A single arginine stands out on this site because most of the charged residues around it are acidic: a positive point on a largely negative surface, flanked by strands that also expose greasy side chains. The target is the polyhydroxyalkanoic acid system protein from Gammaproteobacteria, and the sequence shown may be one domain of it. The binder is a nanobody, a single antibody domain that meets its target mainly through three loops, CDR1, CDR2 and CDR3.

Target sequence: MATINIARSHQLPLDEIKQQAEQLAQNLIRRIGGKYRWQGDTVHYTYSGVKARIDCGEGDILIDIKLNFLASVFRGTIEEEVRETLDKHLA
Starting nanobody: QVQLVETGGGLVQAGGSLRLSCAASGNISNIYRMGWFRQAPGKQRELVAAIRDDGIPIYADSVKGRFTISRDNTKGSVYLQMNSLKPEDTAVYYCAARWRPDGDGNSYYWGRGTQVTVSS

Predicted structure:
Amino acid sequence: MATINIARSHQLPLDEIKQQAEQLAQNLIRRIGGKYRWQGDTVHYTYSGVKARIDCGEGDILIDIKLNFLASVFRGTIEEEVRETLDKHLA
Amino acid sequence: QVQLVETGGGLVQAGGSLRLSCAASGNISNIYRMGWFRQAPGKQRELVAAIRDDGIPIYADSVKGRFTISRDNTKGSVYLQMNSLKPEDTAVYYCAARWRPDGDGNSYYWGRGTQVTVSS
């Protein structure tokens, strides 16, 4: 099992960072598929062999992604999408 | 109801080490993540490190390899070992804790902060 752990600071209101988290999940769905759900301030994204948690907080956003062996081939694509989305909207 | 108390700050020369501690009071069984933020004069508060109740740490890029976060879930405590300190690490360091997101608790609880000063 492989993991991706990304953390970013932000100065956005909680509602706005939640919009970015939802946008990130939607971007992942567009690139590789899957679905997401909200649980409190956390987005749970799932796709075959991929599980992600996107925790929205006051001043941070924490992203934890677990990939099984077969899904590990998507690691680079997933990490690129996460970082690109965060850089574009949180830079 | 919840209080966070930081200890361990101080003055240290560049290259030195400090260990910060933070203890939570109140209902500690529902704390799902704890972490450290810092704020230097004239700058915005920034994340340093966070750790969830499963023990997985996450670090800001600027401190990876130098700082280590750890957590004692039974005491509701979080620790930050800071090695190879640099003058740019000078800031007030705040402990933060977040309760499980299943409710409407969308806010961190914050400590009062502890000053860390790194001299060249």

Numbering runs sequentially along each chain, so nanobody positions need not match standard antibody schemes. Every structure and every binding effect described here comes from computation; none of it is an experimental result.

The arginine is target Arg53. Near it lie target Asp55, Asp60 and Asp64, with Asp41 and Glu58 in neighboring loops, while Ala7, Leu62 and Ile63 offer nonpolar surface. In the starting model, nanobody Asp54 pairs with Arg53, Arg33 and Arg52 reach Asp60 and Asp64, Arg98 reaches Asp41, and Ile58 rests on Ala7 and Leu62. The framework helps too: Phe37 lies against Gly59 and Asp60, and the backbones of Arg45 and Leu47 hydrogen-bond to Gln11 and Ser9.

The first variant is p.Ile58Phe, in CDR2. The isoleucine touches target Ala7 and Leu62. This mutation is expected to enhance affinity by a wide margin, and it becomes the current lead. Phe58 keeps both contacts and adds Asn5, Ile63 and Asp64. The likely reason is size: a larger, flat aromatic ring covers more of this mostly nonpolar strand surface.

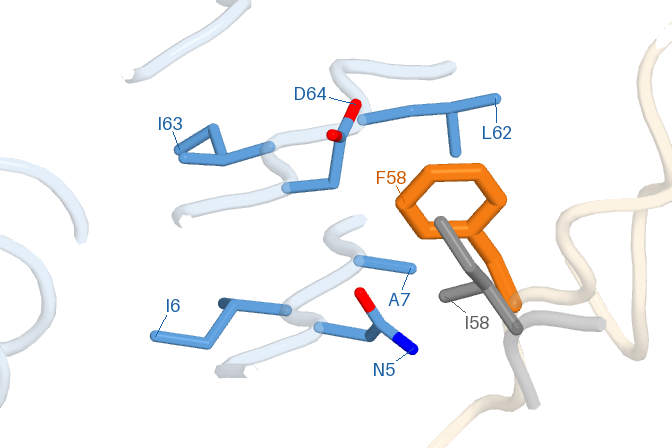
Close-up of p.Ile58Phe, with the old side chain in gray, the new one in orange and target residues Asn5, Ile6, Ala7, Leu62, Ile63 and Asp64 in blue. Here and below, any dashes link polar atoms that lie close in one sampled model; the discussion ignores those that don't recur across predictions.

The next variant joins p.Arg33Ser in CDR1 with p.Asp54Glu in CDR2. Arg33 forms salt bridges with target Asp55 and Asp60 and touches Leu62; Asp54 pairs with target Arg53. Together the changes are predicted to be neutral, so the current lead stays. Ser33 has no lasting contact, while Glu54 keeps the bridge to Arg53, as its unchanged charge would suggest. Nanobody Arg98 also shifts from Asp41 and Asp55 to Asp60, which may help offset the missing arginine.

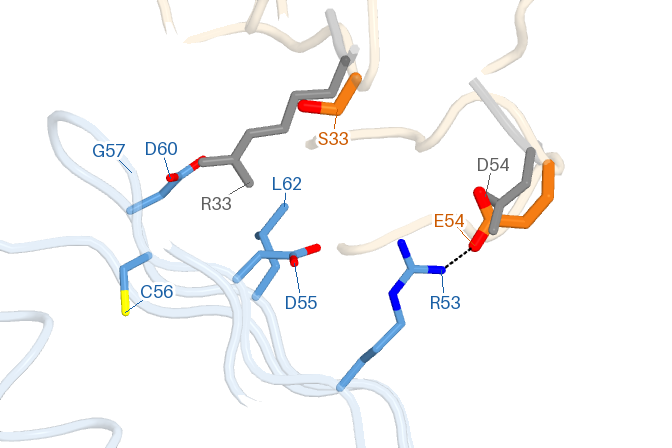
Close-up of p.Arg33Ser + p.Asp54Glu beside target residues Arg53, Asp55, Cys56, Gly57, Asp60 and Leu62.

Position 33 comes up again in p.Arg33Leu, this time alone. The arginine being replaced has the same bridges to target Asp55 and Asp60 and the same contact with Leu62. The variant comes out far behind in the prediction and is dropped. Leu33 still touches Leu62 but cannot pair with the acids, and Phe37 and Gln44 lose their contacts with the target. Since serine also removes the charge, charge alone is not the whole answer; a greasy side chain among acids may be the poorer fit.

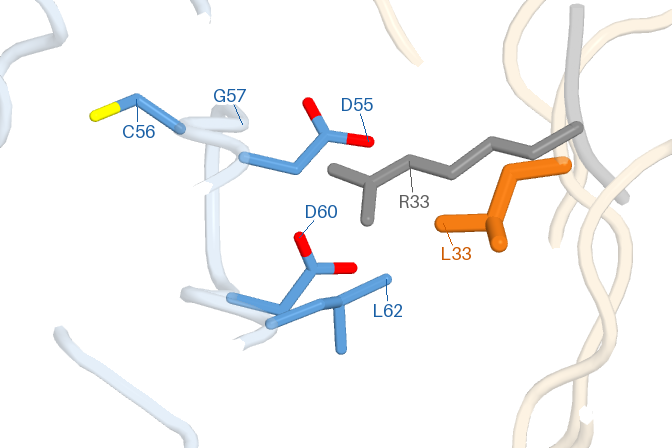
Close-up of p.Arg33Leu beside target residues Asp55, Cys56, Gly57, Asp60 and Leu62.

In p.Phe58His, the CDR2 phenylalanine that touches target Asn5, Ala7, Leu62, Ile63 and Asp64 gives way to histidine. The mutation is expected to reduce affinity, and Phe58 stays. His58 gains a hydrogen bond to Asp64 but keeps only Asn5 and Leu62 from the earlier contacts, and the salt bridge from nanobody Arg52 to Asp64 disappears. A smaller, more polar ring probably suits the nonpolar part of this surface less well.

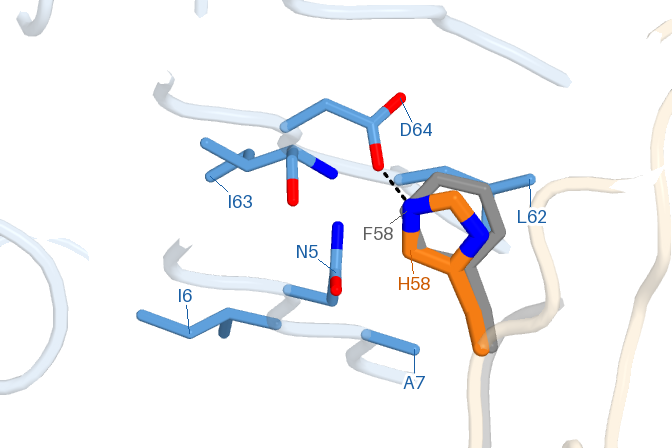
Close-up of p.Phe58His beside target residues Asn5, Ile6, Ala7, Leu62, Ile63 and Asp64.

Another variant pairs p.Phe58Arg with p.Arg98Tyr. Phe58 has the broad strand contact just described; Arg98, in CDR3, bridges target Asp41 and Asp55 and hydrogen-bonds to the backbone of Cys56. The pair is predicted to be strongly deleterious, and the current lead is unchanged. Arg58 does bridge Asp64, but it loses Ala7 and Ile63, while Tyr98 is left with Asp41 alone. Lost nonpolar cover and lost positive charge could both contribute, and this pair cannot separate them.

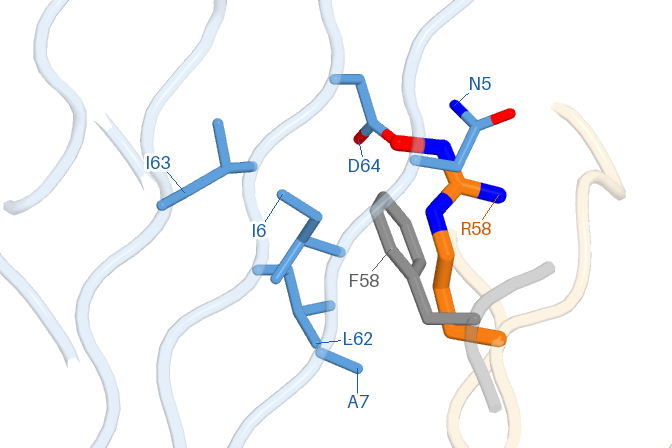
Close-up of p.Phe58Arg, from the variant that also carries p.Arg98Tyr, beside target residues Asn5, Ile6, Ala7, Leu62, Ile63 and Asp64.

Next, p.Tyr32Trp in CDR1 is combined with p.Phe58His. Tyr32 rests on target Asp55 and hydrogen-bonds to it, and Phe58 covers the strands as before. The combination is expected to hurt badly, more than p.Phe58His does alone, and it is set aside. Trp32 only grazes Thr42 and Asp55, and His58 again trades aromatic cover for a hydrogen bond to Asp64. The extra penalty suggests that the bulkier tryptophan is a poor replacement for tyrosine here.

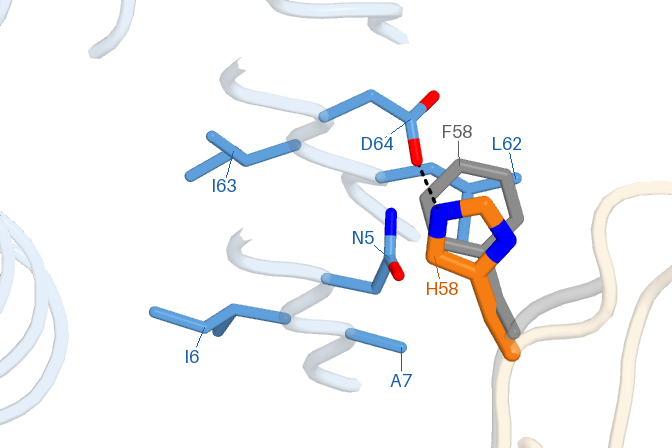
Close-up of p.Phe58His, from the variant that also carries p.Tyr32Trp, beside target residues Asn5, Ile6, Ala7, Leu62, Ile63 and Asp64.

Two lysines enter CDR3 with p.Arg98Lys + p.Ser107Lys. Arg98 bridges target Asp41 and Asp55 and bonds to the backbone of Cys56, whereas Ser107 has no lasting contact. The pair comes out ahead in the prediction and becomes the current lead, on top of Phe58. Lys98 keeps all of those interactions and also lies against Asp41; Lys107 still touches nothing firmly, and nanobody Trp110 gains a hydrogen bond to Glu58. An added positive charge near an acidic surface may help, but the benefit belongs to the pair.

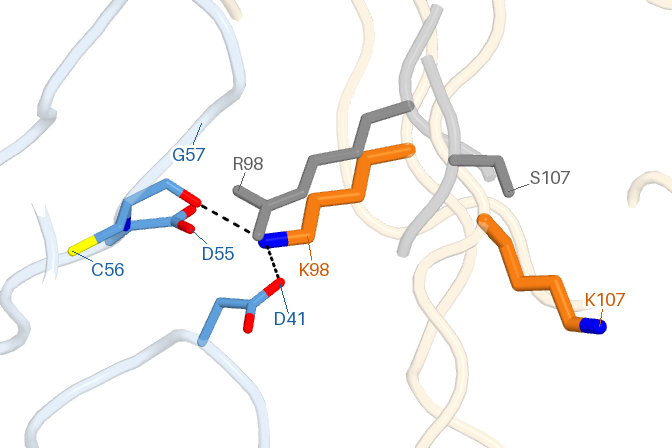
Close-up of p.Arg98Lys + p.Ser107Lys beside target residues Asp41, Asp55, Cys56 and Gly57.

Also in CDR3, p.Tyr108Arg replaces a tyrosine that lies against target Gly57 and Glu58. The change is predicted to be neutral, so Tyr108 remains. Arg108 forms a salt bridge with Asp60 and a hydrogen bond to the backbone of Glu58, while Trp110 loses its bond to Glu58. A new charge pairing seems to compensate for the lost aromatic contact.

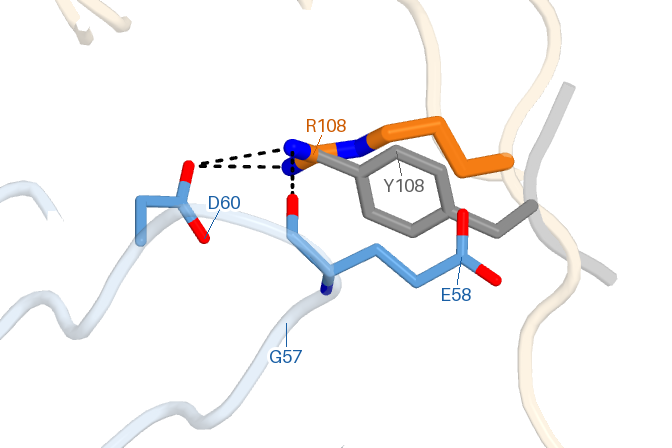
Close-up of p.Tyr108Arg beside target residues Gly57, Glu58 and Asp60.

The variant p.Arg52Phe + p.Lys98Arg changes CDR2 and returns position 98 to its original residue. Arg52 bridges target Asp55 and Asp64 but sits close to the like-charged Arg53; Lys98 holds Asp41, Asp55 and the backbone of Cys56. The prediction places this variant far behind, and it goes no further. Phe52 touches Arg53, Asp55 and Leu62, Arg98 keeps its polar partners, and nanobody Ala50 loses Leu62. An aromatic ring may be a poor exchange for charge beside these acids, though the pair leaves the blame undivided.

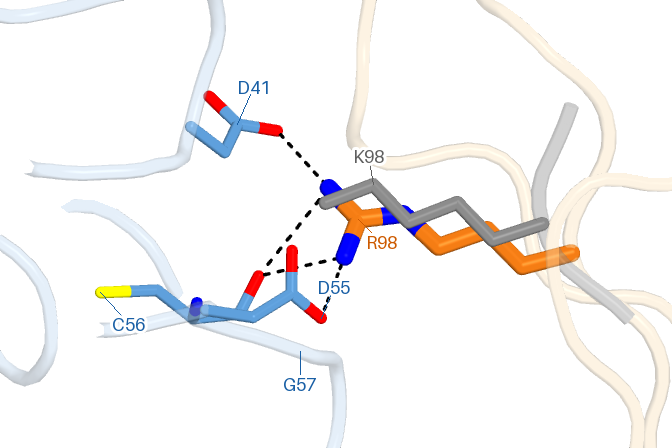
Close-up of p.Lys98Arg, from the variant that also carries p.Arg52Phe, beside target residues Asp41, Asp55, Cys56 and Gly57.

Threonine replaces two residues in p.Arg52Thr + p.Asn106Thr. Arg52 has the mixed surroundings just described, and Asn106, in CDR3, only brushes target Leu14 and Asp41. The outcome is predicted to be neutral, and the current lead holds. Thr52 makes no lasting contact, Thr106 grazes Asp41, and Lys98 loses its bridge to Asp41. Removing Arg52 gives up attraction to two acids but also relieves repulsion from Arg53, which could roughly cancel.

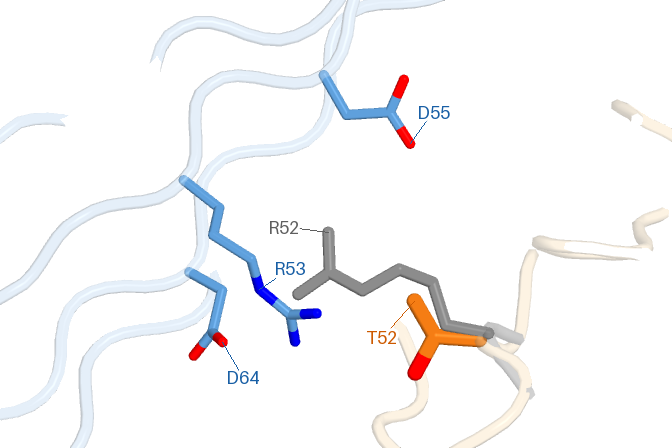
Close-up of p.Arg52Thr, from the variant that also carries p.Asn106Thr, beside target residues Arg53, Asp55 and Asp64.

With p.Asp54Trp, the CDR2 aspartate that forms a salt bridge with target Arg53 becomes a large aromatic residue. The mutation is expected to reduce affinity, so Asp54 is kept. Trp54 has only a slight contact with Arg53, although Phe58 picks up Ile6. The likely cost is the lost charge pair: tryptophan carries no negative charge to answer the arginine.

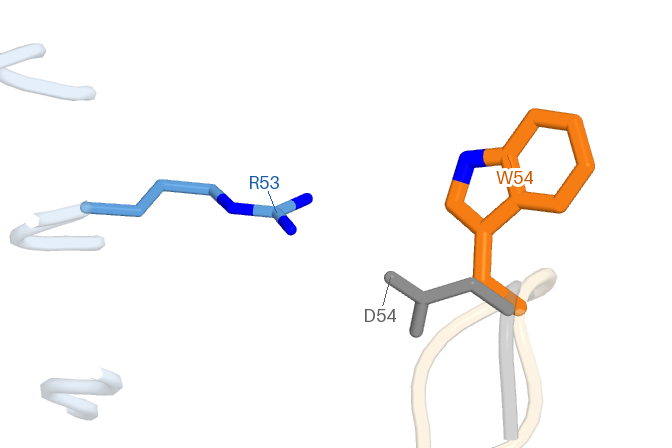
Close-up of p.Asp54Trp beside target residue Arg53.

A further pair is p.Tyr32His + p.Arg52Leu. Tyr32 touches and hydrogen-bonds to target Asp55, while Arg52 bridges Asp55 and Asp64 close to Arg53. No clear gain or loss is predicted, and the current lead stands. His32 retains both interactions with Asp55; Leu52 makes only light contact with Arg53, Asp55 and Leu62, and Lys98 loses its bridge to Asp55. Histidine, still polar and aromatic, appears able to stand in for the tyrosine.

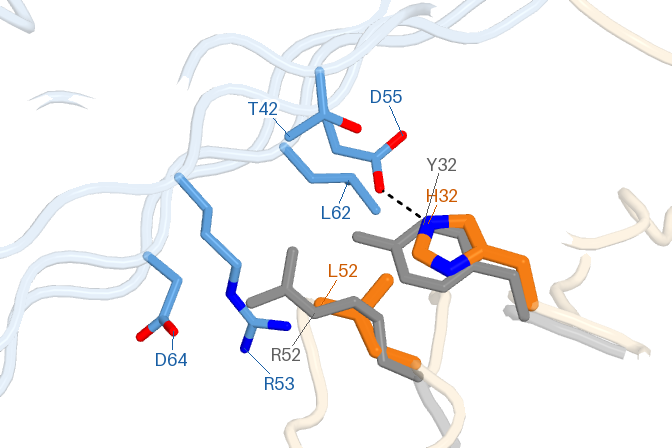
Close-up of p.Tyr32His + p.Arg52Leu beside target residues Thr42, Arg53, Asp55, Leu62 and Asp64.

In p.Asp54Trp + p.Pro101Thr, Asp54 again starts out paired with target Arg53, and Pro101 in CDR3 touches target Gly40. The variant is predicted to be deleterious, to about the same degree as p.Asp54Trp alone, and is not carried forward. Trp54 now lies firmly against Arg53, yet that contact does not appear to make up for the missing negative charge. Thr101 loses Gly40, with no visible added penalty.

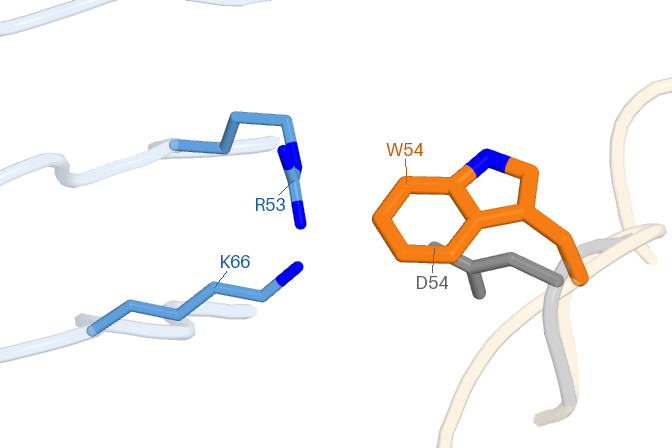
Close-up of p.Asp54Trp, from the variant that also carries p.Pro101Thr, beside target residues Arg53 and Lys66.

The variant p.Phe58Ile puts the original CDR2 residue back into the current lead. Phe58 touches target Asn5, Ala7, Leu62, Ile63 and Asp64. The reversal is expected to reduce affinity substantially, so phenylalanine stays. Ile58 retains only Ala7 and Leu62. The smaller, nonaromatic side chain probably leaves too much of the strand surface uncovered, in line with the first variant.

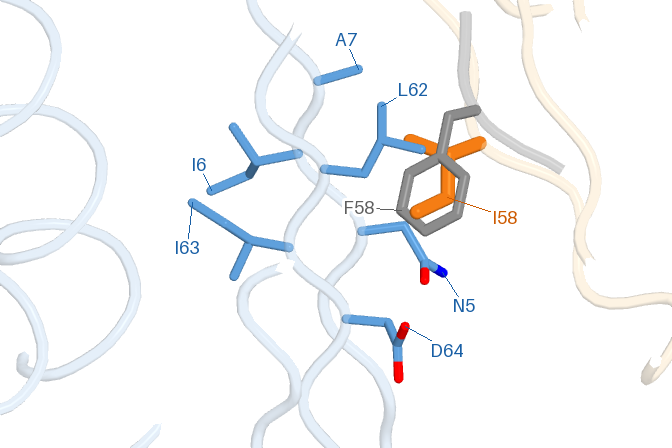
Close-up of p.Phe58Ile beside target residues Asn5, Ile6, Ala7, Leu62, Ile63 and Asp64.

Both mutations in p.Arg52Thr + p.Pro57Lys fall in CDR2. Arg52 bridges target Asp55 and Asp64 near Arg53, and Pro57 only brushes Asn5. The pair is predicted to be beneficial and becomes the current lead, joining Phe58, Lys98 and Lys107. Thr52 makes no lasting contact and Lys57 still just grazes Asn5. Phe58 gains Ile6 and Asn106 gains Asp41, but Tyr32, Ala50 and Lys98 each lose a contact, so the contacts do not clearly explain the gain.

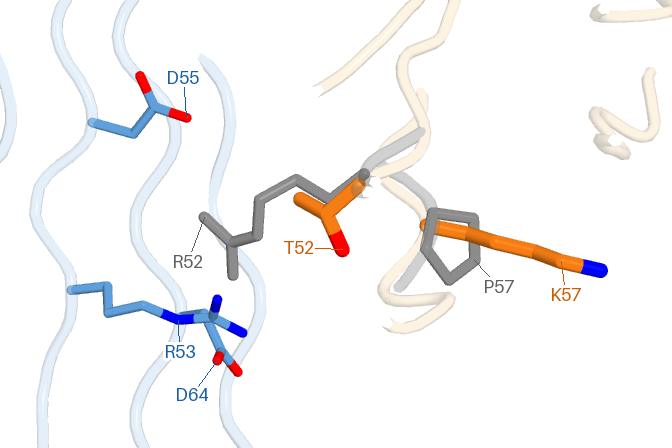
Close-up of p.Arg52Thr + p.Pro57Lys beside target residues Arg53, Asp55 and Asp64.

Now p.Arg33Tyr is combined with p.Phe58Leu. Arg33 bridges target Asp55 and Asp60 and touches Asp55 and Leu62; Phe58 covers Asn5, Ile6, Ala7, Leu62 and Ile63. The pair comes out far behind in the prediction, leaving the current lead in place. Its modelled pose is too uncertain to assign new contacts. Losing a positive charge and an aromatic ring together may be what hurts, but the two effects cannot be separated.

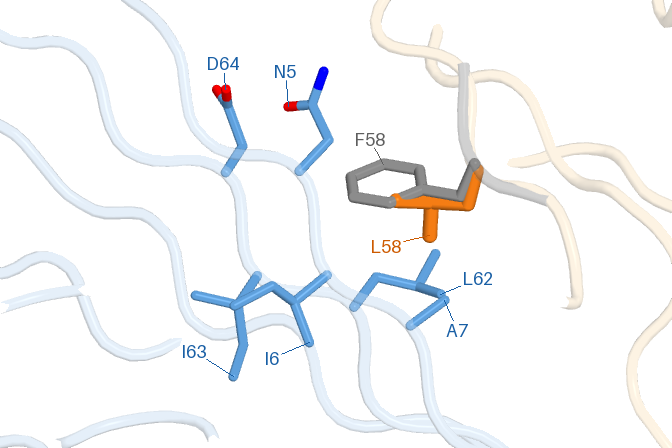
Close-up of p.Phe58Leu, from the variant that also carries p.Arg33Tyr, laid onto the earlier design's pose beside target residues Asn5, Ile6, Ala7, Leu62, Ile63 and Asp64.

Two CDR3 mutations make up p.Arg100Leu + p.Asn106Thr. Arg100 has no lasting contact, while Asn106 touches target Asp41 and hydrogen-bonds to its backbone. The prediction is neutral, and neither change is adopted. Leu100 remains without a firm contact, and Thr106 only skims Gly40 and Asp41. The Asn106 interaction therefore seems to contribute little, unless Leu100 masks its loss.

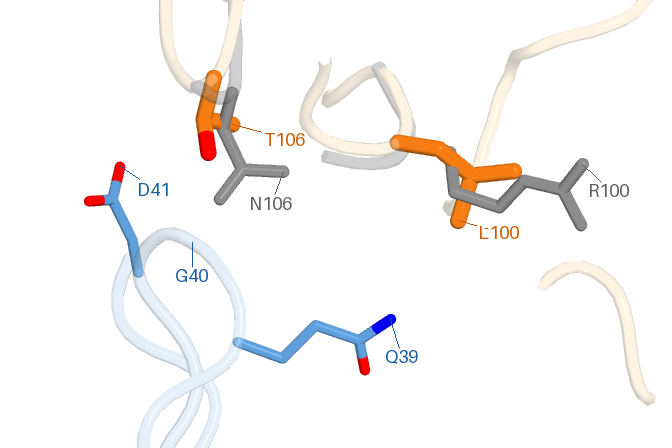
Close-up of p.Arg100Leu + p.Asn106Thr beside target residues Gln39, Gly40 and Asp41.

A single CDR3 change, p.Asp102Pro, alters a residue with no lasting contact to the target. It is expected to reduce affinity, and Asp102 remains. Pro102 makes no firm contact either; elsewhere Tyr32 regains Asp55 and Tyr108 bonds to Asp60, while Arg33 no longer rests on Asp55. These contacts do not account for the loss, though proline's rigidity may disturb the loop.

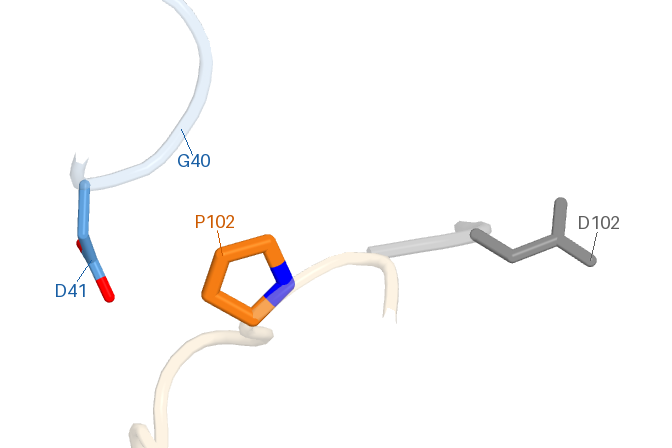
Close-up of p.Asp102Pro, with the old binder laid onto the new pose, beside target residues Gly40 and Asp41.

Arginine enters twice in p.Tyr59Arg + p.Tyr108Arg. Tyr59, in CDR2, just brushes target Ala7; Tyr108 touches Gly57 and Glu58 and hydrogen-bonds to Asp41 and to the backbone of Cys56. The pair is predicted to be strongly deleterious, so both tyrosines stay. Arg59 still only grazes Ala7, Arg108 has weak contact with Gly57, Glu58 and Asp60, and Trp110 loses Glu58. Arg108 forms no steady salt bridge this time, which may be part of the cost, but the role of Arg59 remains open.

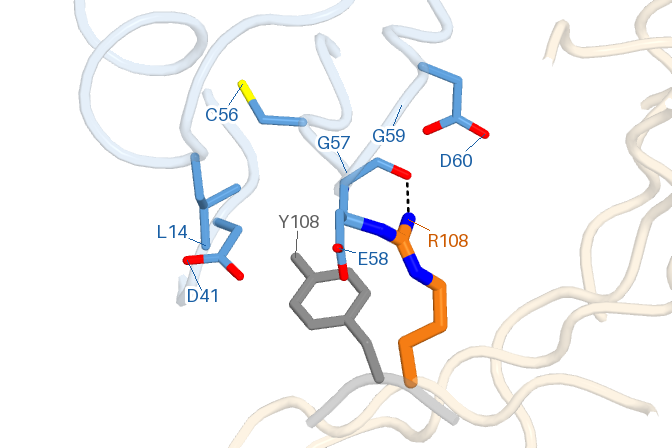
Close-up of p.Tyr108Arg, from the variant that also carries p.Tyr59Arg, beside target residues Leu14, Asp41, Cys56, Gly57, Glu58, Gly59 and Asp60.

The overall best is the lead carrying p.Arg52Thr, p.Pro57Lys, p.Ile58Phe, p.Arg98Lys and p.Ser107Lys, predicted to bind far better than the starting nanobody.

Final nanobody: QVQLVETGGGLVQAGGSLRLSCAASGNISNIYRMGWFRQAPGKQRELVAAITDDGIKFYADSVKGRFTISRDNTKGSVYLQMNSLKPEDTAVYYCAAKWRPDGDGNKYYWGRGTQVTVSS

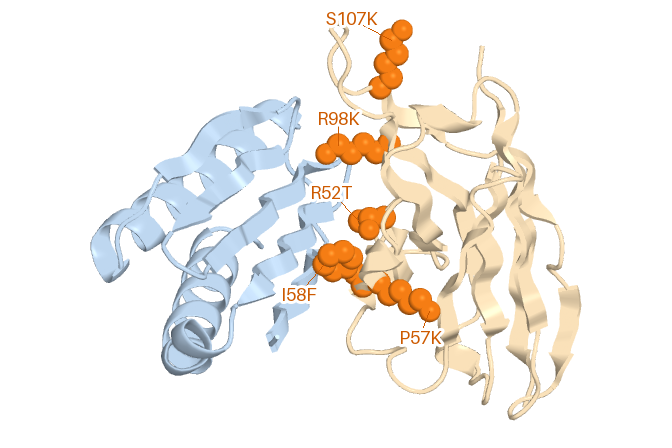
The whole final complex, with the target in pale blue, the binder in pale orange and the side chains that differ from the start as orange spheres.

What the predictions favor most clearly is a large aromatic side chain at nanobody position 58, set against target Asn5, Ile6, Ala7, Leu62 and Ile63. Phenylalanine does best there; isoleucine and histidine each fall behind on their own, and the variants containing arginine or leucine do too.

Position 54 should keep a negative charge for target Arg53. Aspartate serves well, glutamate is tolerated alongside Ser33, and tryptophan is best avoided. At position 33, arginine suits target Asp55 and Asp60. Serine is tolerated alongside Glu54, but leucine is clearly disfavored, and tyrosine is doubtful because it was tried only with Leu58. Position 52 does not need its arginine: threonine is acceptable in both pairs that contain it, whereas phenylalanine appears only in a poor one.

In CDR3, a positive residue at 98 fits target Asp41, Asp55 and the backbone of Cys56. Lysine is the present choice, although its advantage over arginine is never isolated. Lys57 and Lys107 each arrive in a favorable pair without firm contacts, so their individual value is unproven. Tyr108 is a sound default near target Gly57 and Glu58; arginine there is neutral alone but part of a poor pair later. At position 32, tyrosine or histidine looks safer than tryptophan, and proline at 102 is best avoided even though that residue does not touch the target.

The overall pattern is an aromatic anchor on the nonpolar strands, a negative charge for Arg53 and positive charges for the surrounding acids, with greasy replacements kept away from the charged positions.